# Swapping side chains on a minibinder for a nucleotidyltransferase domain

The surface this binder covers combines greasy helical patches, exposed acidic side chains and loops bearing arginines. It belongs to a nucleotidyltransferase domain-containing protein from Actinomycetota.

The target: MGSLPVTELRDLLTAHRAAVLDLLARRGAVNPRVFGSVARGDADTASDIDLLIELPGVRPGAELMAVLALAHELSELLGVKVDVVTNRLLRGGLSRAVQDDATPL

The starting 76-residue minibinder: MVNLEEHIEELREELRELGVSEERTEELIRAFETFVQRQRSKFEDNDEAFEKFVEIIMYAVIDYAEEEVEEEKKKQ

The binder meets the target with its second helix, which includes positions 28 to 43, and its third, which includes 49 to 70. All structures and outcomes here are predictions from a modelled interface, not measurements. Each variant is compared with the incumbent, the best design so far.

## Arginine 38 to leucine, isoleucine 56 to leucine

This pair of binder swaps is expected to hurt. Leu38 still touches target Lys81 and Asp83, but cannot make arginine's salt bridge to Asp83 or hydrogen bond to the Val82 backbone. Leu56 moves from target Arg91 to Arg88 and Leu89.

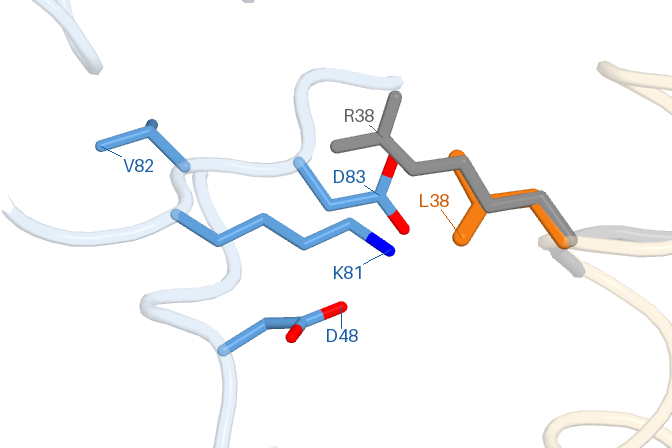
Arginine 38 to leucine near target Lys81, Val82 and Asp83, with the old side chain gray, the new one orange and target residues blue. Only one of the repeated predictions is pictured each time, with dashes for its possible hydrogen bonds; the discussion ignores those that don't recur across predictions.

## Arginine 38 to asparagine, alanine 60 to asparagine

The modelled interface deteriorates. Short, neutral Asn38 only grazes target Asp83, while Asn60 trades packing against target Pro60 and Leu64 for a hydrogen bond to Arg91. The binder also shifts, and its Asp63 loses a salt bridge to target Arg59.

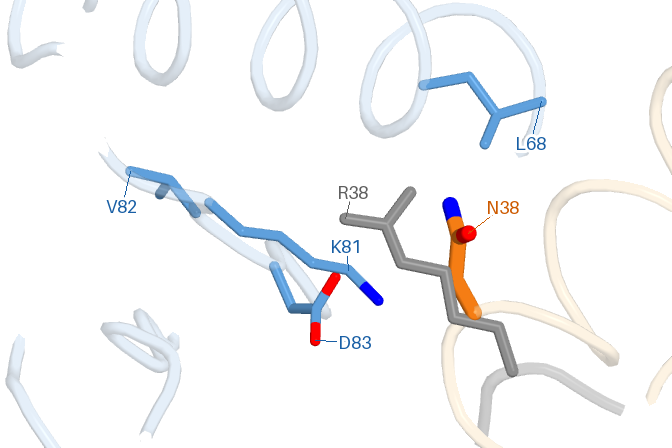
Arginine 38 to asparagine, with target Leu68, Lys81 and Asp83.

## Lysine 52 to valine, aspartate 63 to asparagine

The calculation disfavors these third-helix swaps. Val52 gives up lysine's contact with target Gly92. Uncharged Asn63 loses the salt bridge to target Arg59 and the hydrogen bond to the Gly61 backbone, a plausible cost.

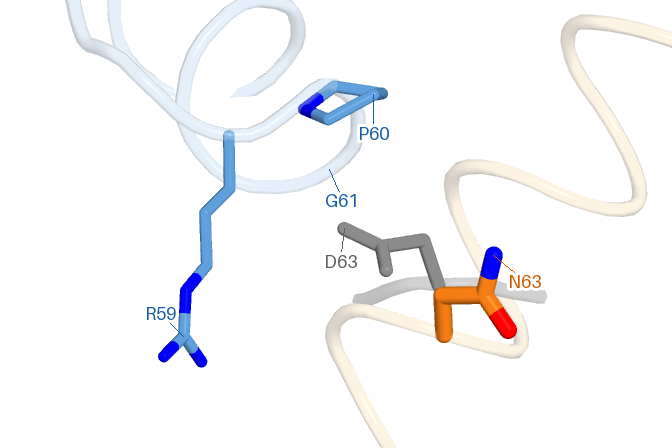
Aspartate 63 to asparagine, with target Arg59, Pro60 and Gly61.

## Isoleucine 56 to threonine, alanine 60 to phenylalanine

This variant is predicted to be tolerated, about level with the incumbent, which stays. Phe60 keeps alanine's contacts and extends to target Arg88 and Leu89, while the smaller Thr56 leaves Arg91 and just brushes Arg88. Gain and loss may cancel.

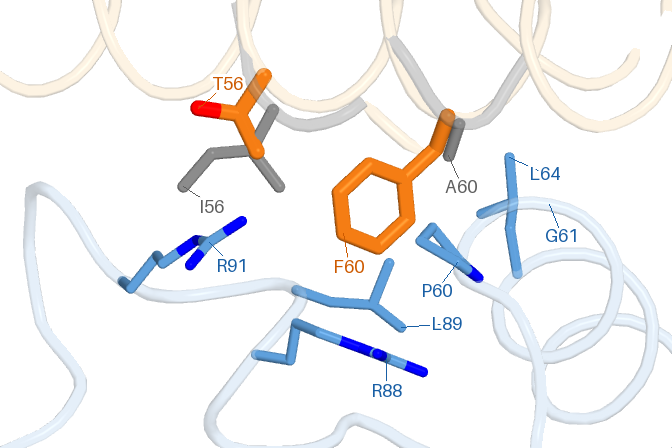
Alanine 60 to phenylalanine and isoleucine 56 to threonine, with target Pro60, Leu64, Arg88, Leu89 and Arg91.

## Lysine 42 to tyrosine, alanine 49 to tyrosine

Together, the tyrosines are predicted to be damaging. Tyr42 keeps touching target Phe35 and adds Leu90, but a hydrogen bond to Asp50 replaces lysine's salt bridges with Asp50 and Asp83. Tyr49 spreads from target Gly93 onto Gly92. The added packing apparently cannot repay the lost charge.

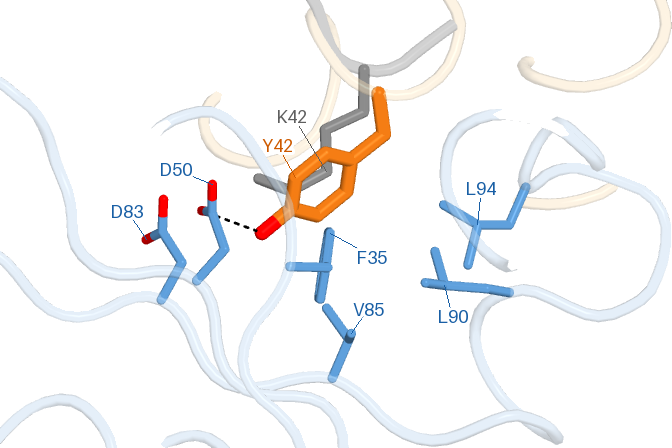
Lysine 42 to tyrosine, with target Phe35, Asp50, Asp83 and Leu90.

## Arginine 38 to histidine, alanine 60 to lysine

The modelled interface deteriorates sharply, and no reliable placement of the binder emerges. Histidine lacks arginine's reach and dependable charge, and lysine puts a charge where alanine met nonpolar target Pro60 and Leu64. Either could be responsible.

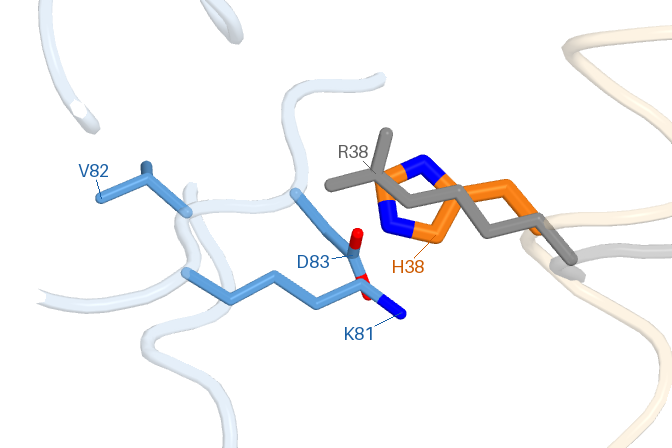
Arginine 38 to histidine, with target Lys81, Val82 and Asp83.

## Lysine 42 to arginine, isoleucine 56 to threonine

These swaps are expected to help greatly, and both enter the new incumbent. Like lysine, Arg42 lies against target Phe35 and pairs with Asp50 and Asp83. Thr56 makes only glancing contact, and binder Gln39 gains target Leu90. Arginine's broad, flat tip may bridge the aspartates better, though neither swap is tested alone.

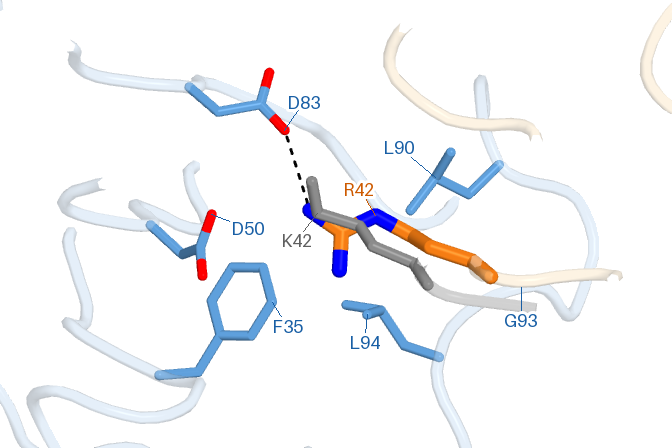
Lysine 42 to arginine, with target Phe35, Asp50 and Asp83.

## Arginine 42 to lysine, threonine 56 to valine

This variant is disfavored by the calculation. Lys42 keeps arginine's partners, and Val56 skims target Arg88, Leu89 and Arg91 as threonine does. Binder Gln39 loses target Leu90, but the contacts otherwise explain little.

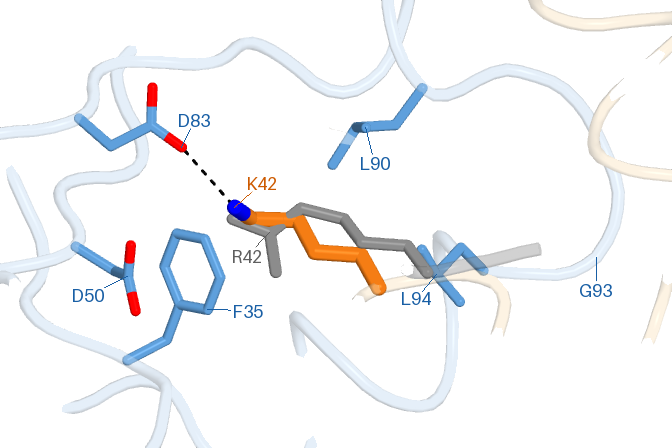
Arginine 42 to lysine, with target Phe35, Asp50 and Asp83.

## Alanine 31 to tryptophan, arginine 42 to histidine

The combination is predicted to be severely damaging. Trp31 rests on target Leu68, which alanine hardly reaches. His42 touches target Phe35 and Leu94 but pairs with neither aspartate, probably the greater change.

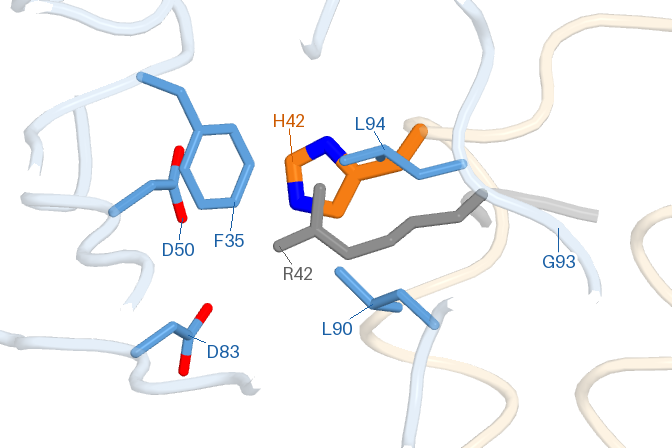
Arginine 42 to histidine, with target Phe35, Asp50, Asp83 and Leu94.

## Phenylalanine 35 to methionine, phenylalanine 53 to leucine

Removing these rings is expected to hurt. Binder Met35 retains target Leu64, Val67, Leu68 and Leu89 but loses Val85, and Leu53 keeps Leu89 but loses Leu90. Flexible methionine may fill this hydrophobic patch less completely.

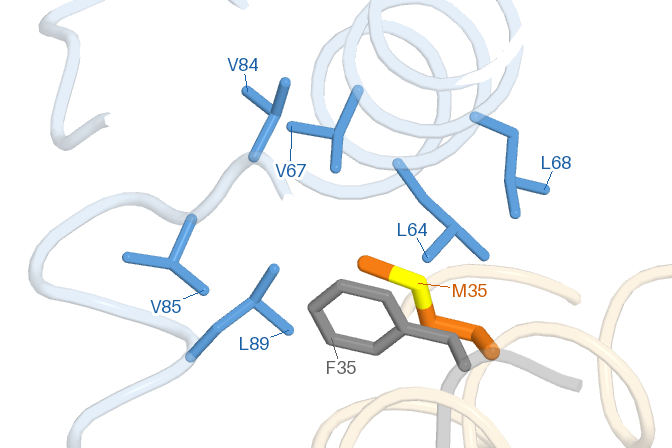
Phenylalanine 35 to methionine, with target Leu64, Val67, Leu68, Val85 and Leu89.

## Arginine 38 to serine, arginine 42 to tyrosine

Here the modelled interface deteriorates badly. Ser38 has no lasting contact, and Tyr42 offers packing and a hydrogen bond to target Asp50 in place of salt bridges. Target Asp83 loses both arginines and its hydrogen bond with binder Gln39.

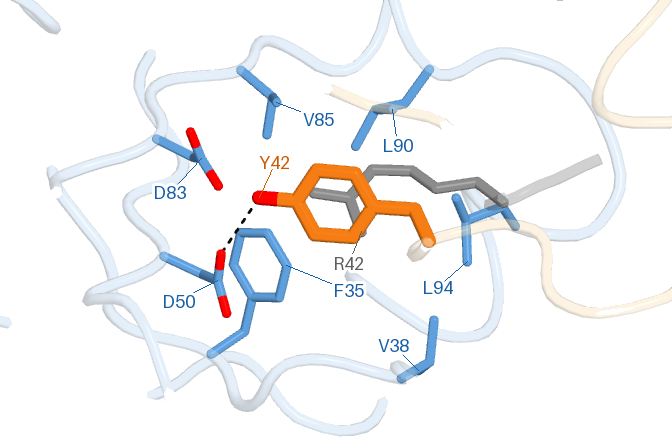
Arginine 42 to tyrosine, with target Phe35, Asp50, Asp83 and Val85.

## Arginine 38 to glutamate, isoleucine 57 to glycine

The calculation strongly disfavors this pair and finds no trustworthy arrangement of the complex. Glutamate could repel target Asp83, arginine's former partner. Glycine removes the side chain that meets target Leu64 and Leu89, and may loosen the third helix.

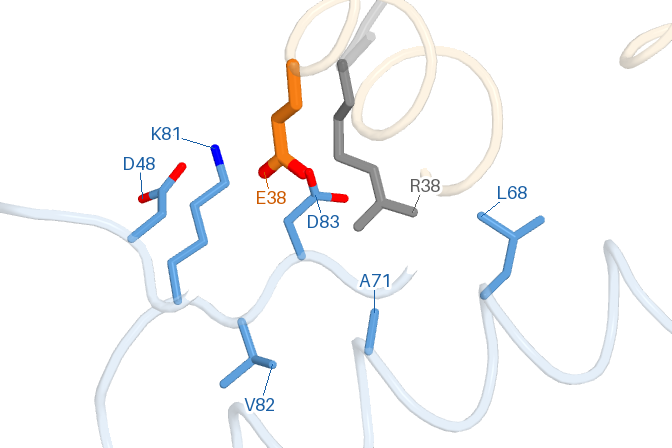
Arginine 38 to glutamate, with target Lys81, Val82 and Asp83.

## Phenylalanine 53 to valine, valine 61 to alanine

Trimming these third-helix residues is predicted to be advantageous, and both swaps pass to the new incumbent. Val53 keeps target Leu90 and releases Leu89, while position 61 still only grazes Leu64. Binder Thr34, Phe35 and Thr56 gain target Leu68, Leu90 and Leu89 respectively, so less bulk may let the helices settle more snugly.

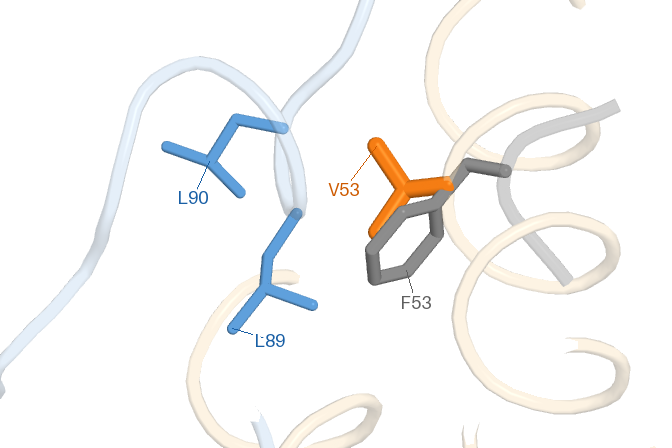
Phenylalanine 53 to valine, with target Leu89 and Leu90.

## Alanine 31 to glycine, arginine 42 to lysine

These second-helix swaps are expected to hurt. Gly31 loses alanine's contact with target Met65 and is a poorer helix former. Lys42 preserves the salt bridges, so the contacts do not reveal whether it shares the blame.

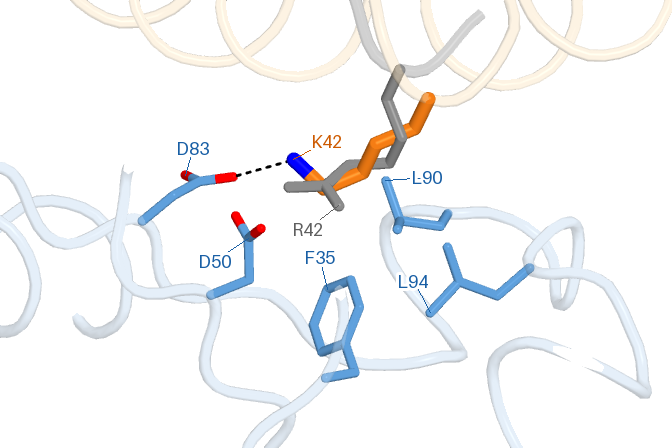
Arginine 42 to lysine, with target Phe35, Asp50 and Asp83.

## Arginine 42 to lysine, valine 53 to tyrosine

A large deterioration of the modelled interface follows. Lys42 adds a salt bridge to target Asp48 but leaves target Phe35, and Tyr53 trades Leu90 for Leu89. Binder Phe35 loses target Val85 and Leu89, suggesting that tyrosine crowds the packing.

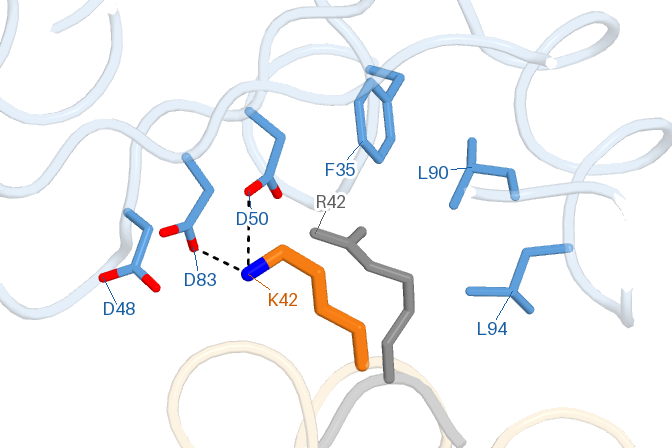
Arginine 42 to lysine, with target Phe35, Asp48, Asp50 and Asp83.

## Leucine 28 to arginine, tyrosine 64 to phenylalanine

This variant is predicted to be highly damaging. Arg28 loses leucine's faint contact with target Met65, while Phe64 sits against Gly61 and Met65 just as tyrosine does. Such small contact changes do not explain so large a drop.

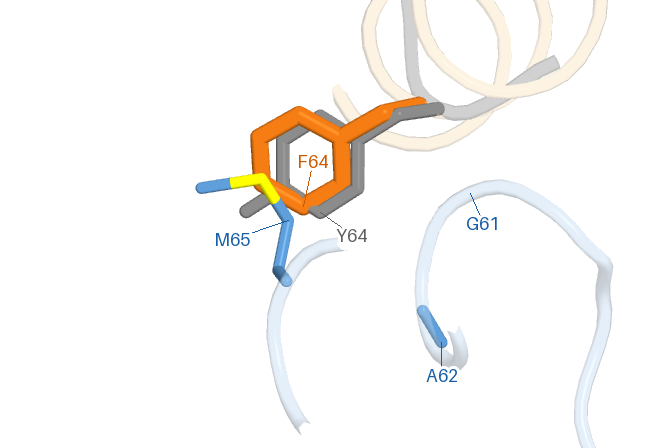
Tyrosine 64 to phenylalanine, with target Gly61, Ala62 and Met65.

## Phenylalanine 35 to tyrosine, arginine 42 to serine

The pair is heavily disfavored by the calculation. Binder Tyr35 hydrogen-bonds to the target Val84 backbone but loses Val85, Leu89 and Leu90. Ser42, short and neutral, forfeits arginine's packing and salt bridges. Hydrophobic and charged contacts thus suffer together.

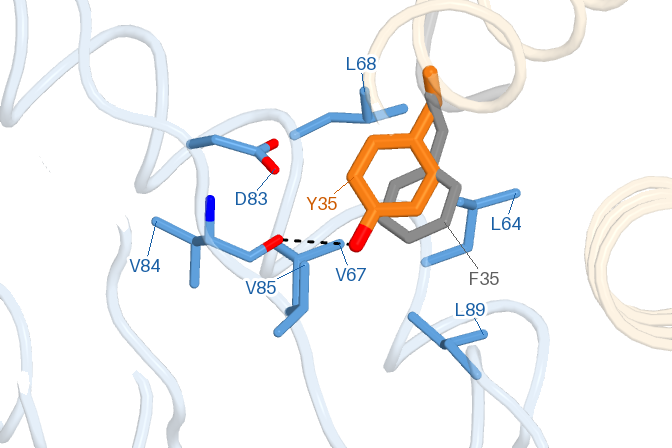
Phenylalanine 35 to tyrosine, with target Leu64, Val84, Val85 and Leu89.

## Phenylalanine 35 to methionine, aspartate 63 to asparagine

These swaps are expected to hurt considerably. Binder Met35 misses target Val85 and Leu90. Asn63 keeps the hydrogen bond to the target Gly61 backbone but, lacking charge, loses the salt bridge to Arg59. Both losses could contribute.

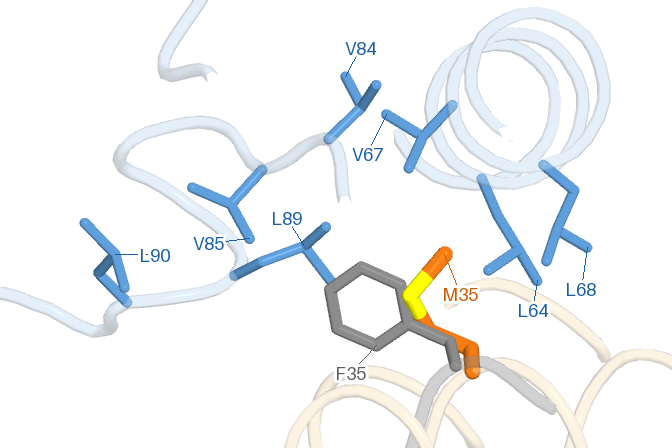
Phenylalanine 35 to methionine, with target Leu64, Val85, Leu89 and Leu90.

## What this target wants from a binder

The best design overall carries lysine 42 to arginine, phenylalanine 53 to valine, isoleucine 56 to threonine and valine 61 to alanine. The calculation favors it strongly over the start and is confident in its interface.

Its sequence: MVNLEEHIEELREELRELGVSEERTEELIRAFETFVQRQRSRFEDNDEAFEKVVETIMYAAIDYAEEEVEEEKKKQ

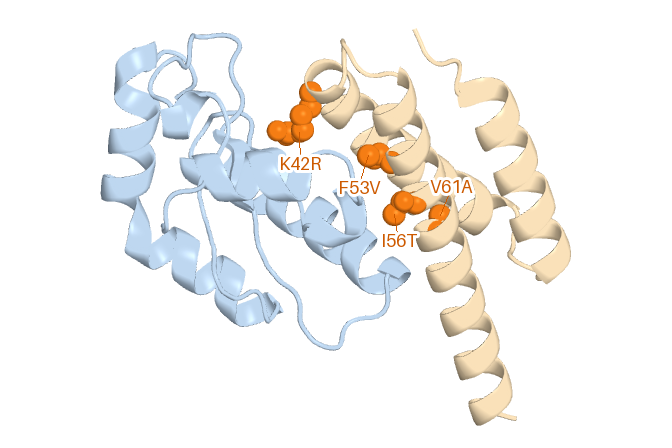
The final complex, with the target pale blue, the binder pale orange and side chains that differ from the start as orange spheres.

Because swaps come in pairs, preferences at single positions are inferences. The predictions favor phenylalanine at binder position 35, against the target's Leu64, Val67, Leu68, Val85, Leu89 and Leu90, with binder Ile57 alongside. They favor arginine at 42, between target Asp50 and Asp83, with binder Arg38 and Gln39 also facing Asp83. Binder Asp63 supplies negative charge for target Arg59, which Glu70 also pairs with. Modest side chains at binder positions 53, 56 and 61 appear to suit the surrounding packing.

The predictions argue against removing the charges at binder positions 38, 42 or 63, replacing the phenylalanine at 35 with methionine or tyrosine, or putting glycine in the contacting helices. Extra packing elsewhere does not rescue any variant that gives up the salt bridges at 42.